The starting design is a nanobody modelled against an AraC family multidrug resistance transcriptional activator from Breznakia, possibly just one domain of that protein. All structures and binding effects here are computed, and none has been measured.

Target sequence: MPVQVKQFMVDWVKQHVASTPTLDEMAHAVGYSTYYCSRHFKELTGMTYKVYVSKCKLEAIASELIMTNETITVIAQRYGYASSDVLSRAFYKQYQKSPSAYRKQYMDIKGA

Starting nanobody: EVQLVESGGGLVQAGGSLRLSCVASGIISFGHLMAWYRQPPGNERDWVATIIFLGTDYADSVKGRFTVSRDNAKNTLYLQMNSLEPEDTATYYCWDEPRNIWGQGTLVTVSS

The two are predicted to dock like this:
Amino acid sequence: MPVQVKQFMVDWVKQHVASTPTLDEMAHAVGYSTYYCSRHFKELTGMTYKVYVSKCKLEAIASELIMTNETITVIAQRYGYASSDVLSRAFYKQYQKSPSAYRKQYMDIKGA
Amino acid sequence: EVQLVESGGGLVQAGGSLRLSCVASGIISFGHLMAWYRQPPGNERDWVATIIFLGTDYADSVKGRFTVSRDNAKNTLYLQMNSLEPEDTATYYCWDEPRNIWGQGTLVTVSS
């Protein structure tokens, strides 16, 4: 797969992360079959498309936590989580701290 | 093992510009919180700028003069420093928050 197409796949996912884009949507955008994109996406990123999108959503949420004053409930709604509790469990798995603790840690880092 | 290597420091006259680079030996994700710090001679490290998935944040002392950016294809974090003043003299370090690793630093000296 051309290097440009691999980078386009990753960049496209990051641009659309809040919508939880499907593999089919991404494959259509880059002009390849779903199977071909799925295989090469794992080669590029080391993980399946579904896992990568979930990881990117949580990274975008981490940005929201430190760049805005939005509540966890509002952020959960924006990213399609059923509740703040569902978001918090998912976030904890990736970051090993709650969303509010992550926000607080960033404020402490700036004060260092 | 992942390493961060800063470069681009040097001697510059007040009012001048420099661009610092921080090259990582591993992949830098947009979701990685990365930051620039600086340590003036004989002083503690001070936070300068942060970049994360959705945006950037700056210390008040550098807002409007410094710009942080990253190039994922090159695994490189940048700090563009404009309108430099003697008070900007310091060793500049990049920091990768998820891995808690620091570069070795690059010295910037601003003469009047």

Numbering runs sequentially along each chain, rather than by an antibody scheme. The nanobody sits on a mostly helical surface. In its CDR2 loop, I52, F53 and L54 gather around target S63, with F53 reaching target K14 and V17. Binder L33, W47, T50 and W95 cover a patch formed by target Y106, I109 and K110, where binder D57 adds a hydrogen bond and a salt bridge. This is the first working design.

## Round 1: positions 54 and 57

What happens when CDR2 takes two swaps, L to K at position 54 and D to E at position 57? The pair ranks far worse, and the starting design stays. L54 had rested against target S63 and E64, while D57 bonded to target Y106 and K110. Lysine puts a charge in place of nonpolar packing, and glutamate lengthens the acid's reach. The variant has no reliable pose, so neither can be singled out.

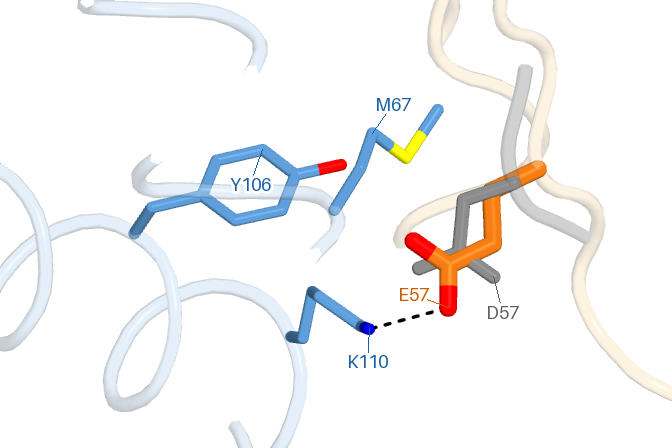
D to E at position 57 near target M67, Y106 and K110, with old side chains gray, new ones orange and target residues blue in all close-ups. The close-ups each come from a single predicted structure, whose polar contacts are dashed; a bond that most other predictions lack is treated as absent in the text.

## Round 2: positions 52 and 57

How does CDR2 fare with I to Q at position 52 and D to W at position 57? The prediction is strongly deleterious, with no dependable placement of the binder. Glutamine brings a polar amide where I52 touched target A62, S63, I66 and M67, and tryptophan cannot form a salt bridge with target K110. Either could be responsible, and both are dropped.

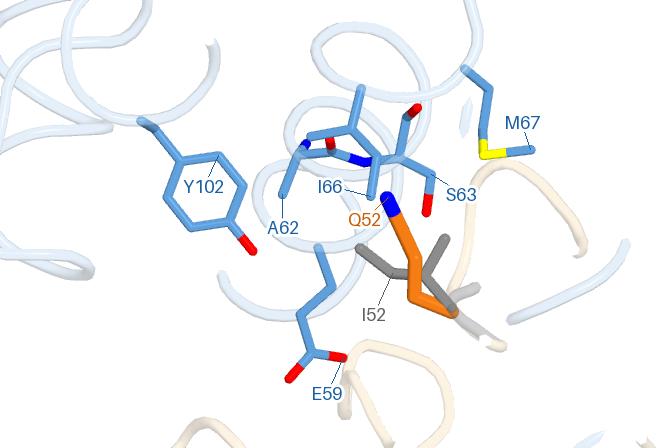
I to Q at position 52, overlaid on the earlier pose, near target S63, I66 and M67.

## Round 3: position 50

What about T to F at position 50, also in CDR2? It ranks better and enters the working design. Threonine touched only target Y106, whereas the ring also reaches I109 and K110. Binder W47 picks up target I109, and W95 and E97 now meet target Y106. Broader nonpolar coverage seems to outweigh the losses: binder Y37 and D57 give up hydrogen bonds to target I109 and Y106, respectively, and binder I52 leaves target I66.

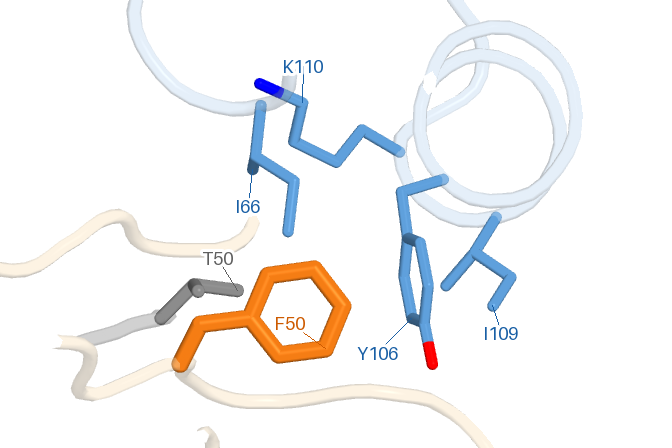
T to F at position 50, beside target I66, Y106, I109 and K110.

## Round 4: positions 31 and 52

What follows from G to N at position 31 in CDR1, with I to L at position 52? The result is computed to be strongly favorable, and both swaps carry forward. Glycine only grazed target E59, but asparagine hydrogen-bonds to target Y52. Leucine, branching farther from the backbone than isoleucine, keeps target S63 and trades A62 for the larger nonpolar I66 and M67. Both changes plausibly contribute.

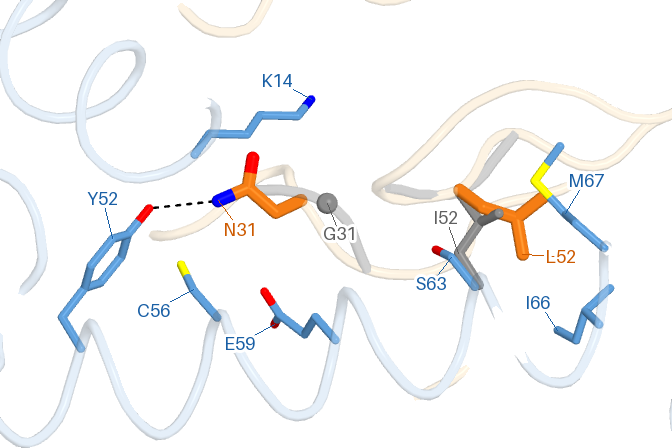
I to L at position 52 and G to N at position 31, with target Y52, E59, S63, I66 and M67.

## Round 5: positions 50 and 52

With N31 in place, what is the effect of F to T at position 50 and L to I at position 52? This reversal ranks worse and is set aside. T50 hydrogen-bonds to target Y106, as does binder D57, but it no longer reaches target K110. I52 exchanges target M67 for A62, and binder F53 slips off target V17. The added hydrogen bonds apparently do not repay the lost packing.

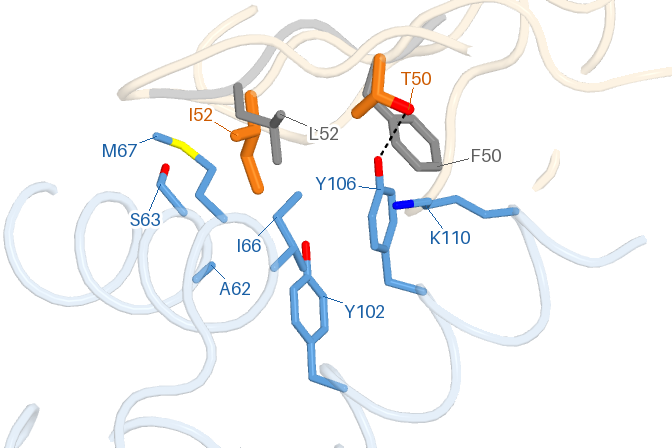
L to I at position 52 and F to T at position 50, with target A62, I66, M67, Y106 and K110.

## Round 6: positions 33 and 53

How do L to M at position 33 in CDR1 and F to Y at position 53 in CDR2 compare? They are predicted to be beneficial, and both join the working design. Flexible methionine keeps target Y106 and extends to I66. Tyrosine preserves the ring's packing on target K14, V17, C56, E59 and A60, and its backbone now bonds to K14 as well as S63. That bond does not involve the new hydroxyl, and the credit cannot be divided between the swaps.

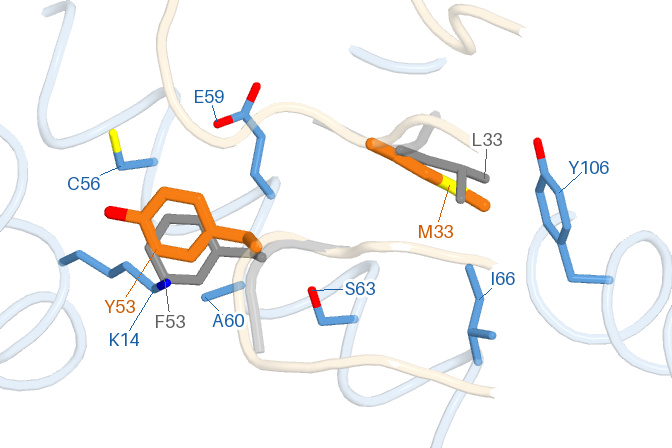
F to Y at position 53 and L to M at position 33, with target K14, E59, S63, I66 and Y106.

## Round 7: positions 32 and 52

Where does H to Y at position 32 in CDR1, paired with L to I at position 52, leave the design? It ranks far worse, so neither is kept. Y32 leans on target E59, which histidine hardly touched. However, I52 trades target I66 for A62, binder M33 also loses I66, and binder Y53 leaves target C56. Uncovering I66 may matter, though the tyrosine could share the blame.

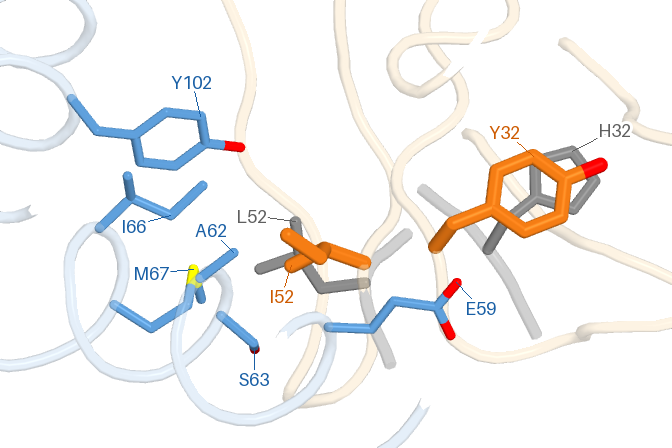
L to I at position 52 and H to Y at position 32, with target E59, A62, I66 and M67.

## Round 8: positions 29 and 53

What comes of S to G at position 29 in CDR1 and Y to L at position 53? The combination is computed to be very unfavorable and is discarded. Glycine loses the hydrogen bond that S29 by now makes to target K55. Leucine keeps the backbone bond to target S63 but not to K14, and it misses V17 and C56. It probably fills this site less well than a ring.

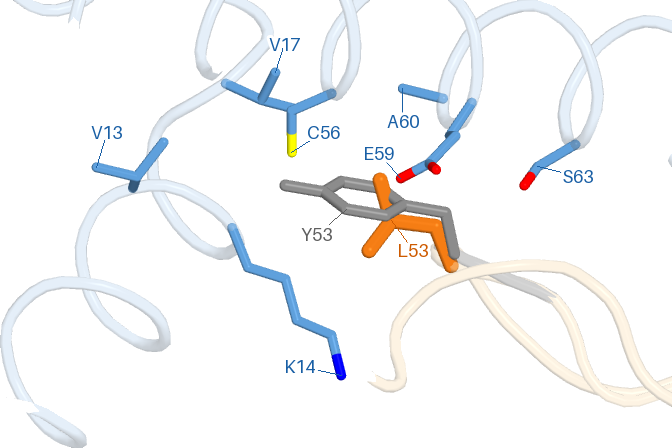
Y to L at position 53, among target K14, V17, C56, E59, A60 and S63.

## Round 9: position 55

What does G to L at position 55 in CDR2 do? It ranks far worse, yields no trustworthy pose and is dropped. Glycine only brushed target M67, so lost contacts explain little. The loop may need backbone angles that glycine adopts easily, or there may be no room for a side chain.

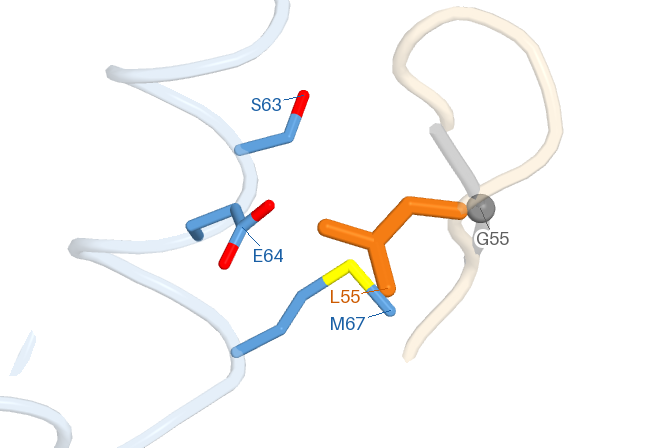
G to L at position 55, overlaid on the earlier pose, near target S63, E64 and M67.

## Round 10: positions 30 and 55

And F to Y at position 30 in CDR1, together with G to F at position 55? This is predicted to be strongly deleterious, again without a settled pose, so the working design stands. F30 had been touching target V10. Since a bulky residue at 55 was enough to cause such a drop last round, little can be concluded about the hydroxyl at 30.

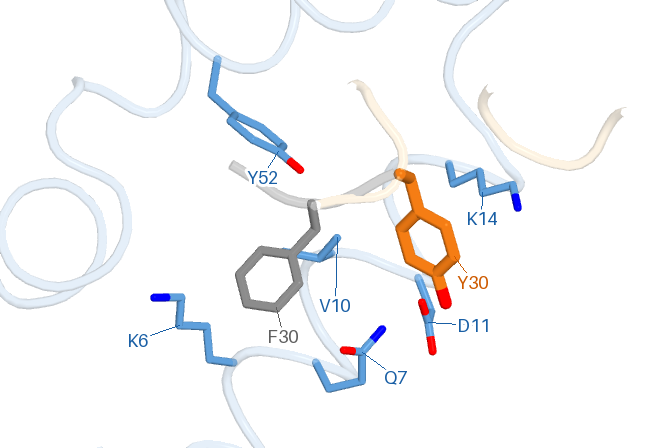
F to Y at position 30, overlaid on the earlier pose, near target Q7, V10 and K14.

## Round 11: position 95

How does W to Y at position 95 in CDR3 turn out? The variant ranks worse and is not kept. Tryptophan lay against target Y106, while the smaller tyrosine makes no lasting contact. Binder E97 gains packing on that target ring, but this seems not to replace the broad indole.

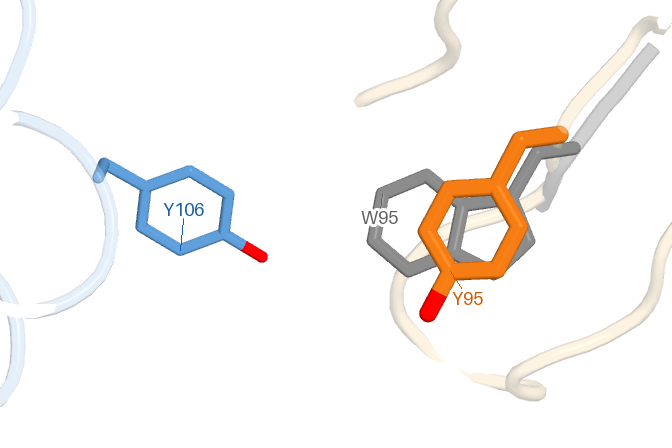
W to Y at position 95, beside target Y106.

## Round 12: position 53

What if the swap is Y to R at position 53? The computed effect is strongly unfavorable, with no credible pose, and tyrosine stays. Arginine might in principle pair with target E59. But it removes the flat ring from target V17, C56 and A60 and could bring a positive charge near target K14, both likely costs.

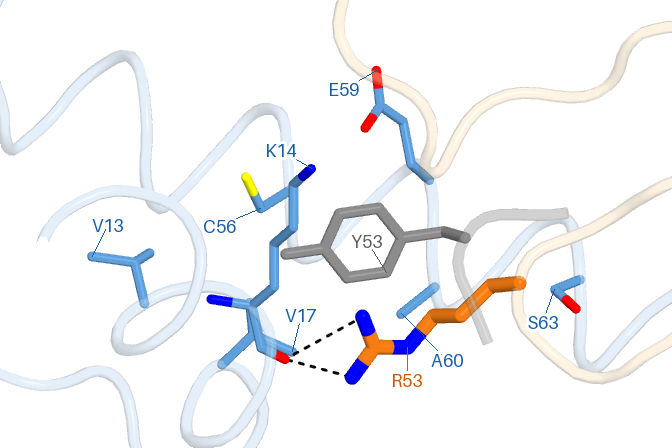
Y to R at position 53, among target K14, V17, C56, E59 and A60.

## Round 13: positions 56 and 97

What is the effect of T to A at position 56 in CDR2 and E to L at position 97 in CDR3? They rank far worse and are left behind. Residue 56 merely skims target M67 either way. L97 touches target Y106 but cannot make glutamate's hydrogen bonds to Y102 and Y106, and binder W95 loses hold of Y106. The contacts point to position 97, although threonine might also support its own loop.

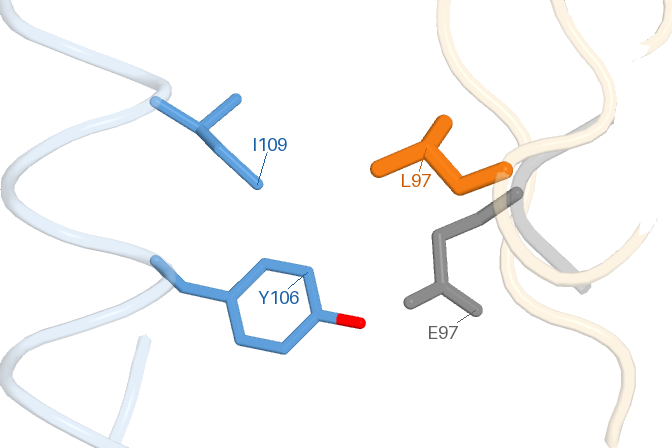
E to L at position 97, with the old binder overlaid on the new pose, near target Y106 and I109.

## Round 14: positions 33 and 52

How do M to L at position 33 and L to V at position 52 fare together? The prediction is strongly deleterious, and the working design is unchanged. Both shorter side chains lose target I66, and binder Y53 loses its backbone bonds to target K14 and S63, gaining one to the backbone of K14. As in round 7, weaker coverage of I66 accompanies a large drop.

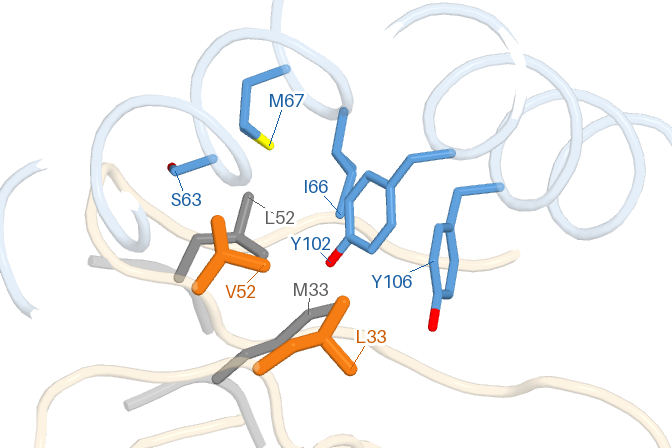
L to V at position 52 and M to L at position 33, with target S63, I66, M67 and Y106.

## Round 15: position 30

What changes with F to L at position 30? The swap is predicted to be neutral, so F30 remains. Leucine touches target V10 just as phenylalanine does, suggesting that this contact needs no aromatic ring.

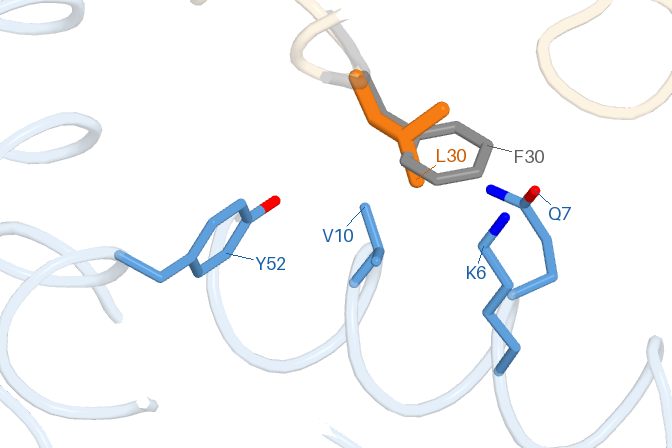
F to L at position 30, near target Q7, V10 and Y52.

## Round 16: position 53

What about Y to G at position 53? It ranks far worse, has no convincing pose and is discarded. Glycine could still make backbone hydrogen bonds, but it offers nothing to fill the space between target K14, V17 and A60, and it may loosen the loop.

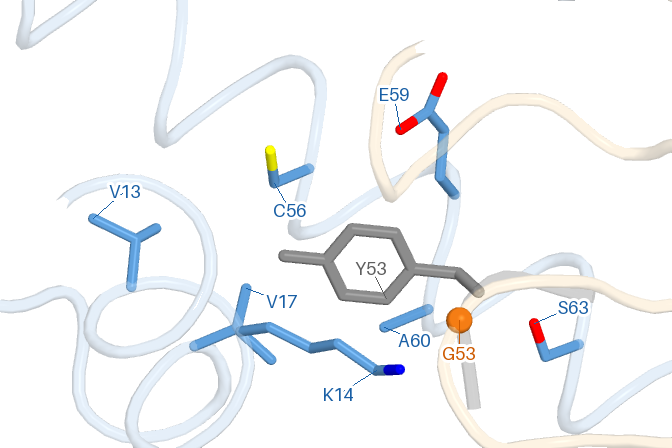
Y to G at position 53, overlaid on the earlier pose, among target K14, V17, A60 and S63.

## Round 17: positions 29 and 30

How does CDR1 respond to S to T at position 29 and F to I at position 30? The pair ranks about the same and is not adopted. T29 loses the hydrogen bond to target K55, while I30 keeps target V10 and adds T45. Either these effects cancel or neither matters much.

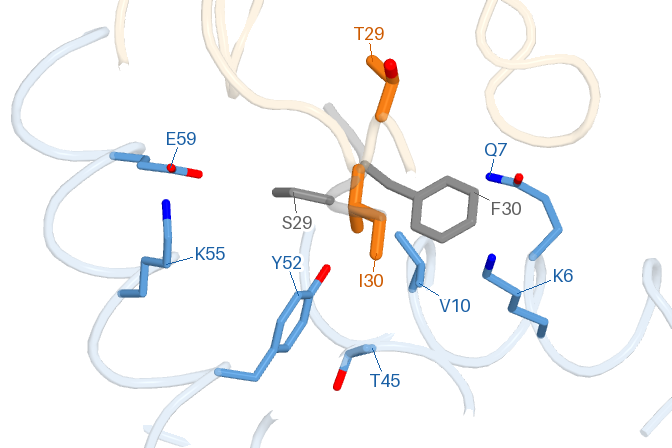
F to I at position 30 and S to T at position 29, with target V10, T45 and K55.

## Round 18: positions 31 and 54

What results from N to R at position 31 and L to Y at position 54? This is computed to be very unfavorable, and neither is retained. N31 by now only grazes target V10 and K14. Arginine forms a salt bridge with target E59 but sits close to the positive K14 and K55. Y54 keeps target A60 and S63 and loses E64, while binder Y53 loses target C56 and its backbone bond to K14. Charge repulsion and disturbed packing may both contribute.

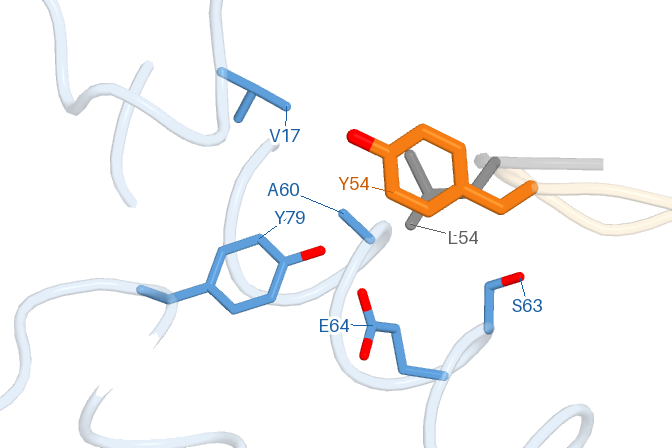
L to Y at position 54, near target V17, A60, S63, E64 and Y79.

## The final design

The best design is the one from round 6, which ranks far better than the start and has a confidently predicted interface. It carries N31, M33, F50, L52 and Y53.

Final nanobody: EVQLVESGGGLVQAGGSLRLSCVASGIISFNHMMAWYRQPPGNERDWVAFILYLGTDYADSVKGRFTVSRDNAKNTLYLQMNSLEPEDTATYYCWDEPRNIWGQGTLVTVSS

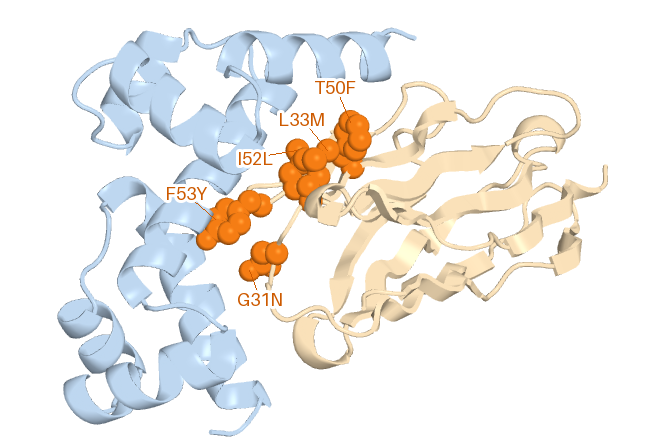
The whole final complex, with the target pale blue, the binder pale orange and side chains that differ from the start as orange spheres.

## What this target wants

The predictions favor close, largely nonpolar packing centered on CDR2. Binder position 53 does best with an aromatic ring among target K14, V17, C56, E59 and A60, and leucines at 52 and 54 flank it around target S63. Binder M33, F50 and L52 together cover target I66. Large rings at binder 50 and 95 suit target Y106, with binder W47 covering target I109 and K110.

The favored designs also keep binder D57 paired with target K110, and binder E97 bonded to target Y102 and Y106, though neither was changed alone. Asparagine at 31 came with a large gain, but its own role is uncertain. Position 30 tolerates several nonpolar side chains.

The predictions argue against bulk in place of binder G55, against glycine or arginine at 53 and, less directly, against shorter or beta-branched residues at 52 and positive charge near target K14 and K55.